# Reading a Binder Interface on the DjlA N-Terminal Domain, One Edit at a Time

Target, the N-terminal domain of the bacterial co-chaperone DjlA: MFKIFKNMISFSESEQPQEAETDQLQLATGMLLLETAQADGTIQPEEEKRIHAIIRQRFSLSEADSRALIEQARTAQAENLDLYPVTSLVNRHCSNEEKCLLLENVWEIVYADGILDQHEDHLMHKLGTMLHLSHRQLIDAKLRAKEKKGTEKQDR

Starting binder, an 88-residue helical minibinder: SDLEELLFRAARVFQSAGDRRAARRAFRELRRVYRRVRRRHRREQSELWYALLADYLYIDTAMKRGDLRSVRKYAREMMRYLLKIIEQ

Backbone model:
Amino acid sequence: MFKIFKNMISFSESEQPQEAETDQLQLATGMLLLETAQADGTIQPEEEKRIHAIIRQRFSLSEADSRALIEQARTAQAENLDLYPVTSLVNRHCSNEEKCLLLENVWEIVYADGILDQHEDHLMHKLGTMLHLSHRQLIDAKLRAKEKKGTEKQDR
Amino acid sequence: SDLEELLFRAARVFQSAGDRRAARRAFRELRRVYRRVRRRHRREQSELWYALLADYLYIDTAMKRGDLRSVRKYAREMMRYLLKIIEQ
Repeated sequence: MFKIFKNMISFSESEQPQEAETDQLQLATGMLLLETAQADGTIQPEEEKRIHAIIRQRFSLSEADSRALIEQARTAQAENLDLYPVTSLVNRHCSNEEKCLLLENVWEIVYADGILDQHEDHLMHKLGTMLHLSHRQLIDAKLRAKEKKGTEKQDR
Repeated sequence: SDLEELLFRAARVFQSAGDRRAARRAFRELRRVYRRVRRRHRREQSELWYALLADYLYIDTAMKRGDLRSVRKYAREMMRYLLKIIEQ
């Protein structure tokens, strides 16, 4: 029985595994961004706007594709999937440099309303640990996100 | 078993992706079986189950857009992940 299905896959068109892994990384990133934005119970309009901007820039997605990805991420969260499979996938497929850039983007969302609370700070340290990043790498990403926010608001 | 039925339904979607009406019919059956299987396995927290969920969601989006090439692609990937889960 299973040989027939394996042959069906083998005789179909050639597929590049990197493309499939990239699609799953997009969903994982969306789930991480949503989880951090929801840490205080609600997503503010500015946080949602920033999530879309990050997704579109990082993956070169249209507005429609970014919206679809975010809805897919919301559905995945509703199925009670925790962060472990998501961070495990990121660790398998991302360099430390890519993970640090992801953390910087997560810090940008946390800072969207300007106030870091205790729950958000705890989640960020947990995320850094789950991504196998050092405390210094987490702090450096935080500082870079602060610099971006200051530059964006103080441009005269 | 439930996983074998889900594999059969994913294969039907893959085979039907040359015709939008056939693909839609096959996907309705895949969705029904997938929802049953996920309810029974809702506590599974592995990369394979994540990959299975991701491909299911991508098929759903591609079906809504009429993107049969993506429907075929993600149905094939779903079959691959199901075979891995069943074998190990």

The structures here are computed models, and every change in binding is a prediction, not a measurement.

In the starting model, the binder meets the target mainly through helices 1, 3 and 4. At one end, binder residues L7, A11, M79, L83 and I86 sit against a greasy patch on the target that includes F2, F5, M8 and I9. In the middle, helix 4 passes the target's acidic E19 and D23. Toward the other end, helix 3 lies along L27, Q72, T75 and A76, with Y50 reaching L81, P85, V86 and L89. Salt bridges dot the edges: binder R38 to E79, E47 to R92, R65 to D65 and E87 to K6.

Each variant below is compared with the best design so far, which changes only when a variant is predicted to beat it.

## 1. Y58V

Q: Y58 sits on helix 3 of the binder. Its side chain hydrogen-bonds to the backbone of target D23 and packs against D23 and Q72. What happens when it becomes valine?

A: The variant is expected to be a far weaker binder, so Y58 stays. The model offers no trustworthy placement for V58, so its new contacts can't be read. Valine has no polar group with which to replace tyrosine's hydrogen bond, which may be part of the cost.

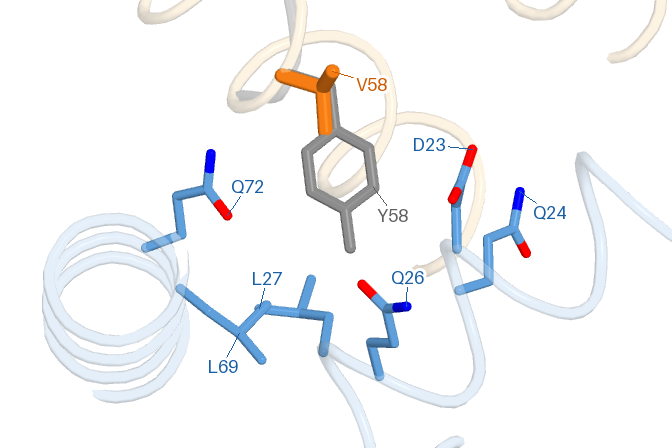
Y58V laid onto the earlier design's pose, with the old side chain gray, the new one orange and target residues D23, Q24, Q26, L27, L69 and Q72 blue. Only one of the repeated predictions is pictured each time, with dashes for its possible hydrogen bonds; a bond that most other predictions lack is treated as absent in the text.

## 2. K73R

Q: K73, on helix 4, forms salt bridges with target E19 and D23. Arginine is also positively charged. Does it serve as well here?

A: This edit is predicted to impair binding, and K73 is kept. The variant's pose is too uncertain to show what R73 would touch. Since both residues carry a positive charge, charge alone doesn't account for the result, and the contacts leave it unexplained.

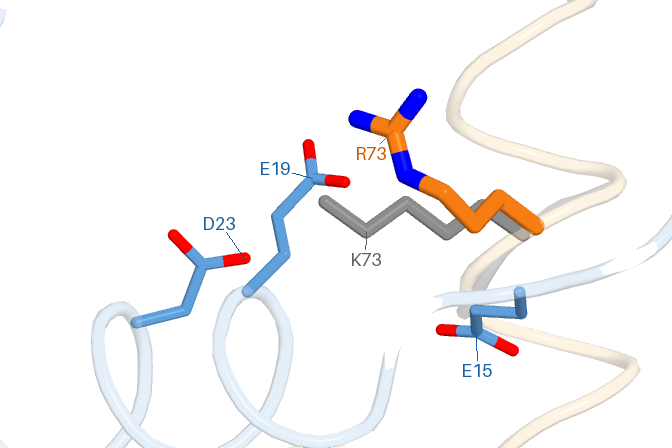
K73R laid onto the earlier design's pose, near target residues E15, E19 and D23.

## 3. A54S/K73R/Y74R/E77N

Q: Four edits arrive together. On helix 3, A54 only grazes target Q24 and L27. On helix 4, K73 bridges to E19 and D23, Y74 hydrogen-bonds to D23 and packs on it, and E77 packs on A20. How does the combination fare?

A: It is predicted to improve binding, and all four edits are carried forward. R73 now has a salt bridge with E19, while R74 has one with D23. S54 and N77 make only light contact, and two contacts elsewhere disappear: F14 with S12, and E47 with the backbone of L89. A second positive charge beside the target's acids may help, but the variant can't show which edit matters. K73R did not help alone in the starting design.

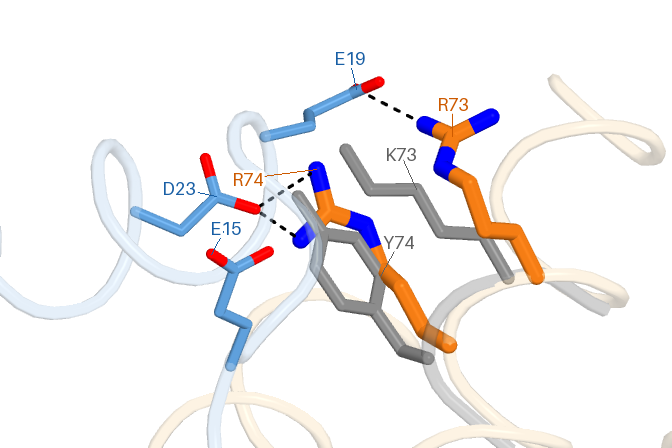
K73R and Y74R, two of the four edits, near target residues E15, E19 and D23.

## 4. R35K/Q45G/S54L/Y58R

Q: Another set of four. R35 on helix 2 has no steady contact with the target. The side chain of Q45, in a loop, hydrogen-bonds to the backbone of N80 and D82 and packs on L81 and D82. S54 lightly touches D23, Q24 and L27, and Y58 still hydrogen-bonds to the backbone of D23 while packing on D23 and Q72. Can all four change at once?

A: The set is predicted to be strongly deleterious, and none of it is kept. With no reliable pose for the variant, the new contacts are unknown. The loss can't be assigned to any one of these edits.

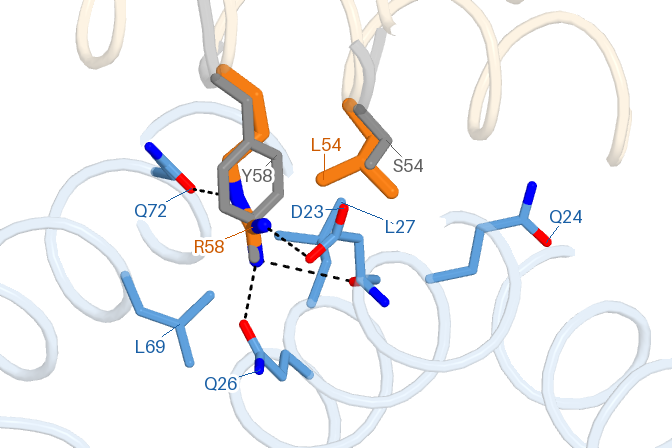
Y58R and S54L, two of the four edits, near target residues D23, Q24, Q26, L27, L69 and Q72.

## 5. R74E

Q: R74 on helix 4 forms a salt bridge with target D23 in the best design so far. What does reversing its charge do?

A: The variant is expected to be a weaker binder, so R74 remains. E74 now sits close to D23 with the same negative charge, and repulsion between them is the likely reason. Nearby, N77 gains packing on A20, but Y81 loses its hydrogen bond to Q24.

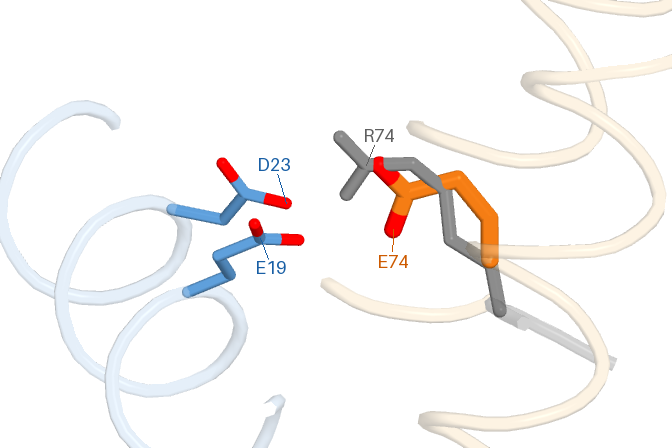
R74E near target residues E19 and D23.

## 6. R65M

Q: Toward the end of helix 3, R65 pairs with target D65 in a salt bridge. Would methionine, long but uncharged, do instead?

A: The edit is predicted to be harmful, and R65 is retained. M65 only brushes against D65. The probable cause is the lost salt bridge, since methionine has no charge to offer an acid. Elsewhere, F14 picks up packing on S12 while L53 lets go of L81.

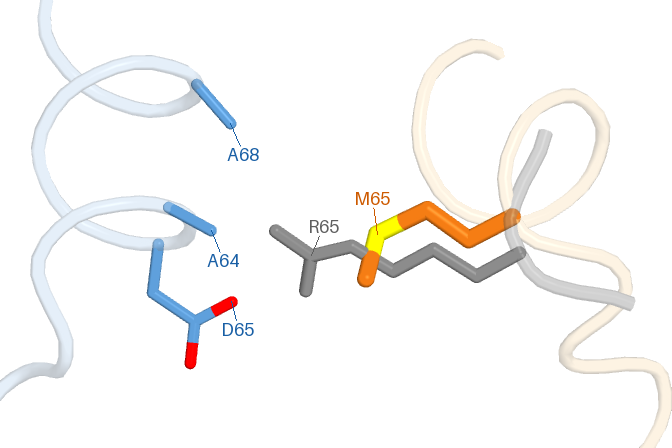
R65M near target residues A64, D65 and A68.

## 7. L57H

Q: L57, on helix 3, packs on target Q72 and T75. How does histidine, a more polar ring, suit that spot?

A: Badly, according to the prediction: binding is strongly impaired, and L57 stays. No dependable pose comes with the variant, so H57's contacts are unknown. A plausible reason is that histidine is less suited than leucine to a contact built on greasy packing.

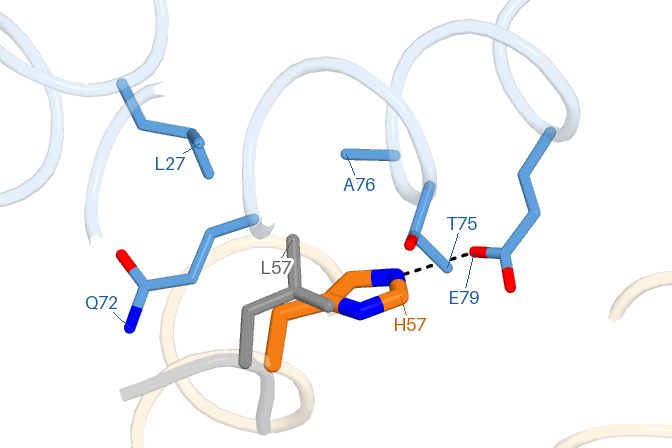
L57H near target residues L27, Q72, T75, A76 and E79.

## 8. S16G

Q: S16 lies at the end of helix 1 and has no steady contact with the target. Does trimming it to glycine matter?

A: The edit is predicted to be neutral, and the best design so far keeps its serine. G16 has no steady contact either, which fits a position that takes no direct part in the interface.

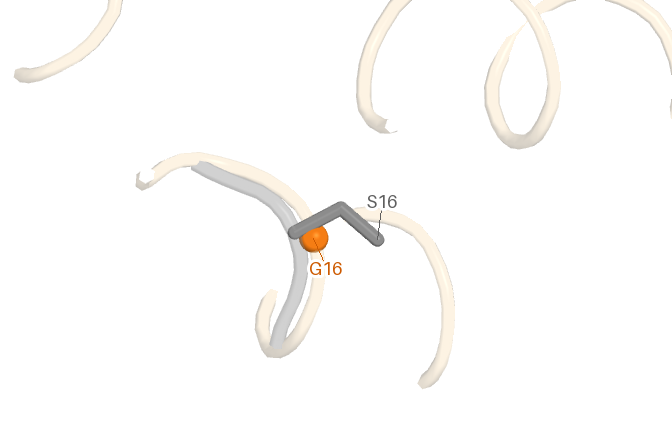
S16G, at a position with no target residue close enough to be drawn.

## 9. R38H/L53Q/L57Q/R65V

Q: These four edits span helices 2 and 3. R38 has a salt bridge with target E79, L53 packs on A76 and L81, L57 packs on Q72 and T75, and R65 bridges to D65. What follows when they all change?

A: The variant is expected to be a far weaker binder, and all four original residues stay. Its pose is not reliable enough to reveal the new contacts. Swapping two leucines for polar glutamines probably weakens the greasy packing, in line with L57H, but the four effects can't be separated.

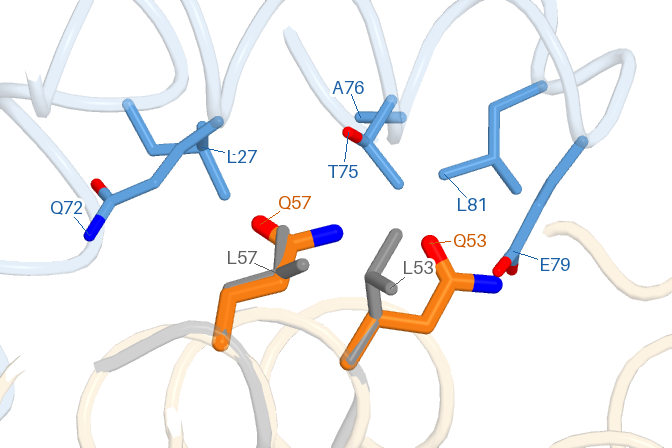
L57Q and L53Q, two of the four edits, laid onto the earlier design's pose near target residues L27, Q72, T75, A76, E79 and L81.

## 10. E47W

Q: E47, near the start of helix 3, hydrogen-bonds to target S88, packs on it, and forms a salt bridge with R92. Could a large aromatic side chain do better?

A: The prediction says no: the edit is deleterious, and E47 is kept. W47 packs on L89 and R92, but being uncharged it can't replace the salt bridge, which is the likeliest cost. The surroundings shift too. Q45 gains P85, Y50 gains M31 and R74 gains packing on D23, while Y50 loses both its packing on Q24 and its hydrogen bond to that residue's backbone.

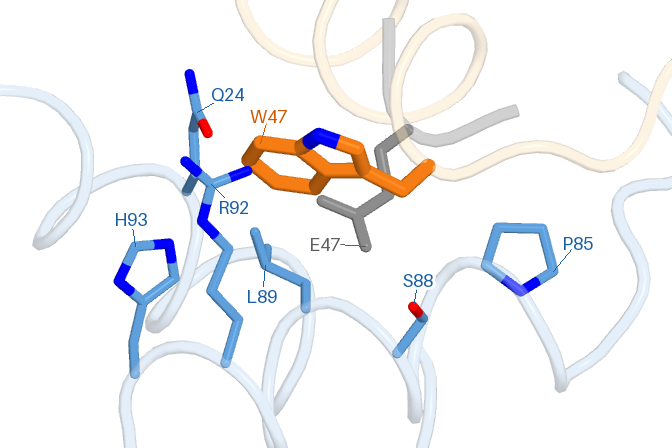
E47W near target residues Q24, P85, S88, L89, R92 and H93.

## 11. Q45N

Q: Loop residue Q45 hydrogen-bonds to the backbone of target N80 and D82 and packs on L81 and D82. Asparagine has the same amide group on a shorter side chain. Is the difference felt?

A: Hardly: the edit is predicted to be neutral, and Q45 stays in place. N45 keeps only its packing on D82, as might be expected of a shorter side chain. The contacts given up seem to count for little in the prediction.

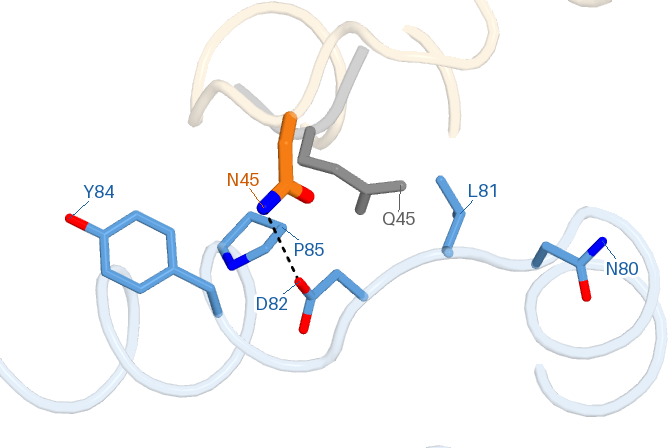
Q45N near target residues N80, L81, D82, Y84 and P85.

## 12. Y58V

Q: This is the first edit again, now made in a design carrying S54, R73, R74 and N77. Y58 has the same contacts as before: a hydrogen bond to the backbone of D23, and packing on D23 and Q72. Does the new setting change the answer?

A: It does. The variant is predicted to improve binding, and V58 is carried forward. Yet V58 packs only on D23, and L53 loses its contact with L81, so the contacts don't explain the gain. The same edit was predicted to be strongly harmful in the starting design, so its effect appears to depend on the residues around it.

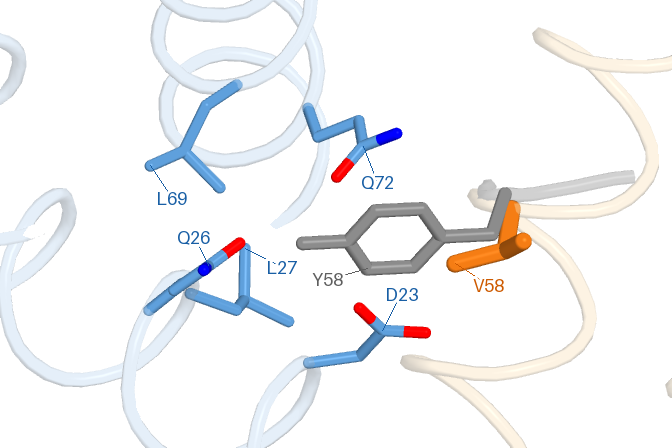
Y58V near target residues D23, Q26, L27, L69 and Q72.

## 13. E4L

Q: E4, near the start of helix 1, packs on target F2. Is leucine a better partner for a phenylalanine?

A: Not noticeably. The edit is predicted to be harmless but no help, and E4 remains. L4 packs on F2 just as E4 does, so the greasier side chain brings no new contact, which may be why little changes.

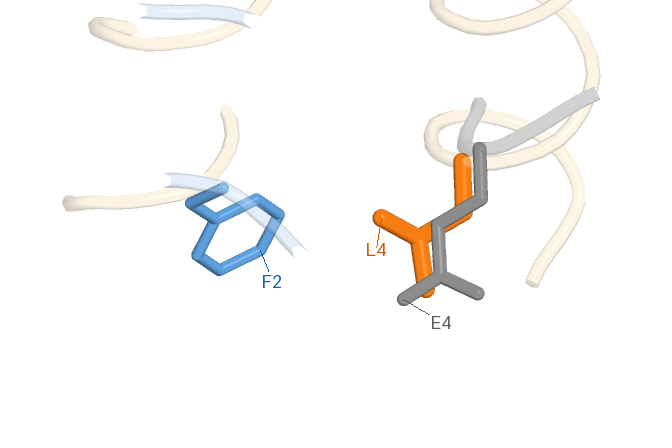
E4L near target residue F2.

## 14. R76H

Q: R76 on helix 4 packs on target I9 and S12, and its side chain hydrogen-bonds to the backbone of S12. What does histidine keep of this?

A: Enough, it seems, for a neutral prediction, though the best design so far holds on to R76. H76 still packs on I9 and S12 but lacks the hydrogen bond, while L83 gains packing on I9. The retained packing probably accounts for the small effect.

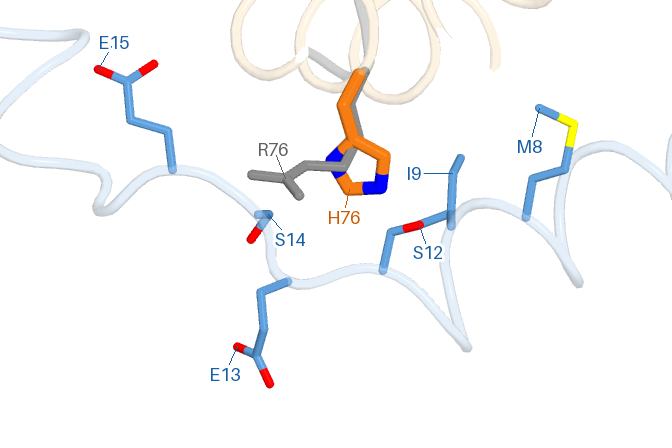
R76H near target residues M8, I9, S12, E13, S14 and E15.

## 15. R38L

Q: R38, on helix 2, forms a salt bridge with target E79. Leucine would give up that charge pair. What is the effect?

A: The variant is expected to be a much stronger binder, and L38 is carried forward. L38 packs on E79. Elsewhere F14 gains I9, L53 gains L81 and R73 gains packing on E19, while Y50 loses L81 and Y81 loses its hydrogen bond to Q24. The added packing may contribute, but these contacts don't fully explain so large a gain.

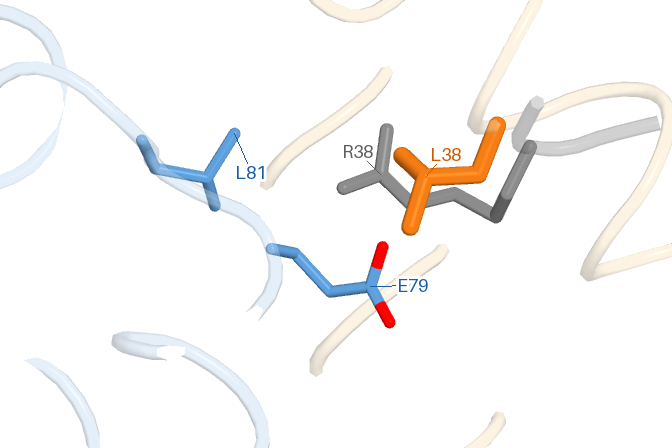
R38L near target residues E79 and L81.

## 16. L83D

Q: L83 on helix 4 packs on target F2, F5, K6 and F11. Can an acidic residue hold this place?

A: The edit is predicted to impair binding severely, so L83 stays. D83 packs on I9 alone. F8 gains F5, but F14 and R76 both lose I9, and R73 loses its packing on E19. A charged side chain is a poor match for a cluster of phenylalanines, which is the likely reason.

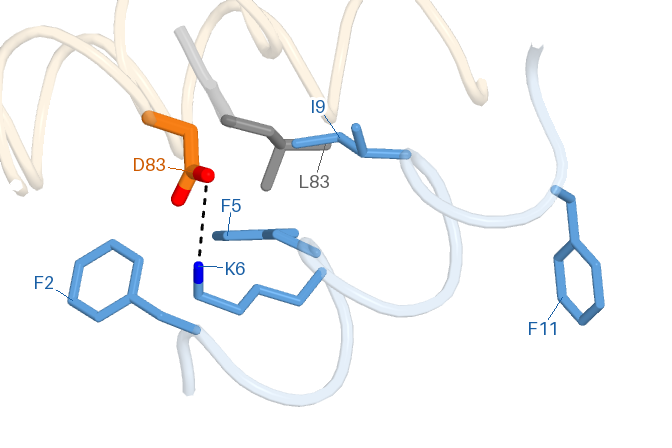
L83D near target residues F2, F5, K6, I9 and F11.

## 17. R74Y

Q: R74 now packs on target E19 and forms salt bridges with both E19 and D23. Tyrosine is what the starting design had here. Can it return?

A: It is predicted to be strongly deleterious, and R74 is kept. The model can't place Y74 with confidence. Tyrosine lacks the positive charge that pairs with the two acids, and this probably matters, as the result for R74E also suggests.

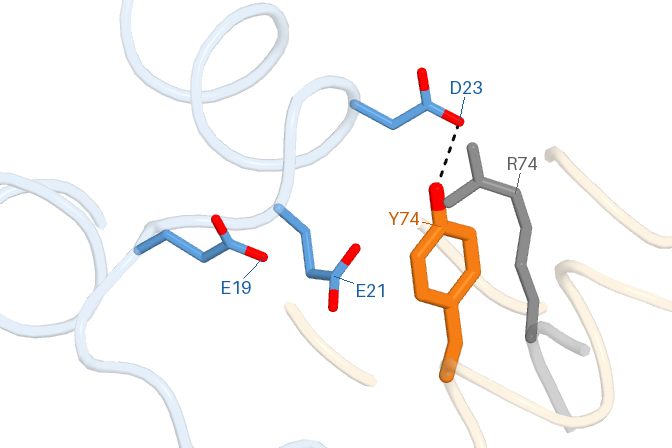
R74Y near target residues E19, E21 and D23.

## The overall best design

The overall best is the variant that introduced R38L. It differs from the start by R38L/A54S/Y58V/K73R/Y74R/E77N, and is expected to be a far stronger binder than the starting design.

Final binder: SDLEELLFRAARVFQSAGDRRAARRAFRELRRVYRRVLRRHRREQSELWYALLSDYLVIDTAMKRGDLRSVRRRARNMMRYLLKIIEQ

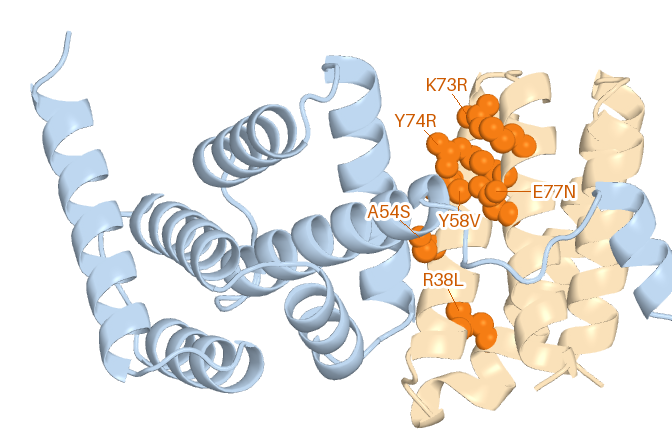
The whole final complex, with the target pale blue, the binder pale orange, and the side chains that differ from the start shown as orange spheres.

## What this target wants from a binder

The predictions favor a greasy face against the target's F2, F5, M8, I9 and F11. In the final model L7, A11, F14, M79, L83 and I86 fill that role. L83 is the one tested directly, and it should stay hydrophobic, without a charge.

On helix 3, L57 is best kept as leucine, packed on L27, Q72 and T75; histidine is predicted to cost a great deal. L53 probably deserves the same care, though glutamine was tried there only alongside other edits.

Beside the acidic E19 and D23, position 74 calls for a positive charge. Both glutamate and tyrosine are predicted to be worse than arginine in the designs where they were tried. Arginine at 73 also faces E19, but it is favored only as part of a group, having been predicted to be harmful alone in the starting design.

At the edges, charge should match charge: R65 with D65, and E47 with R92. Methionine and tryptophan, respectively, are predicted to be poorer choices. A salt bridge isn't always worth keeping, however, because leucine at 38 is strongly favored over the arginine that paired with E79.

Positions 4, 16, 45 and 76 tolerate the single edits tried, so they offer some freedom. Position 58 carries the broadest lesson: valine is disfavored in one setting and favored in another, so an edit is worth testing again once its surroundings have changed.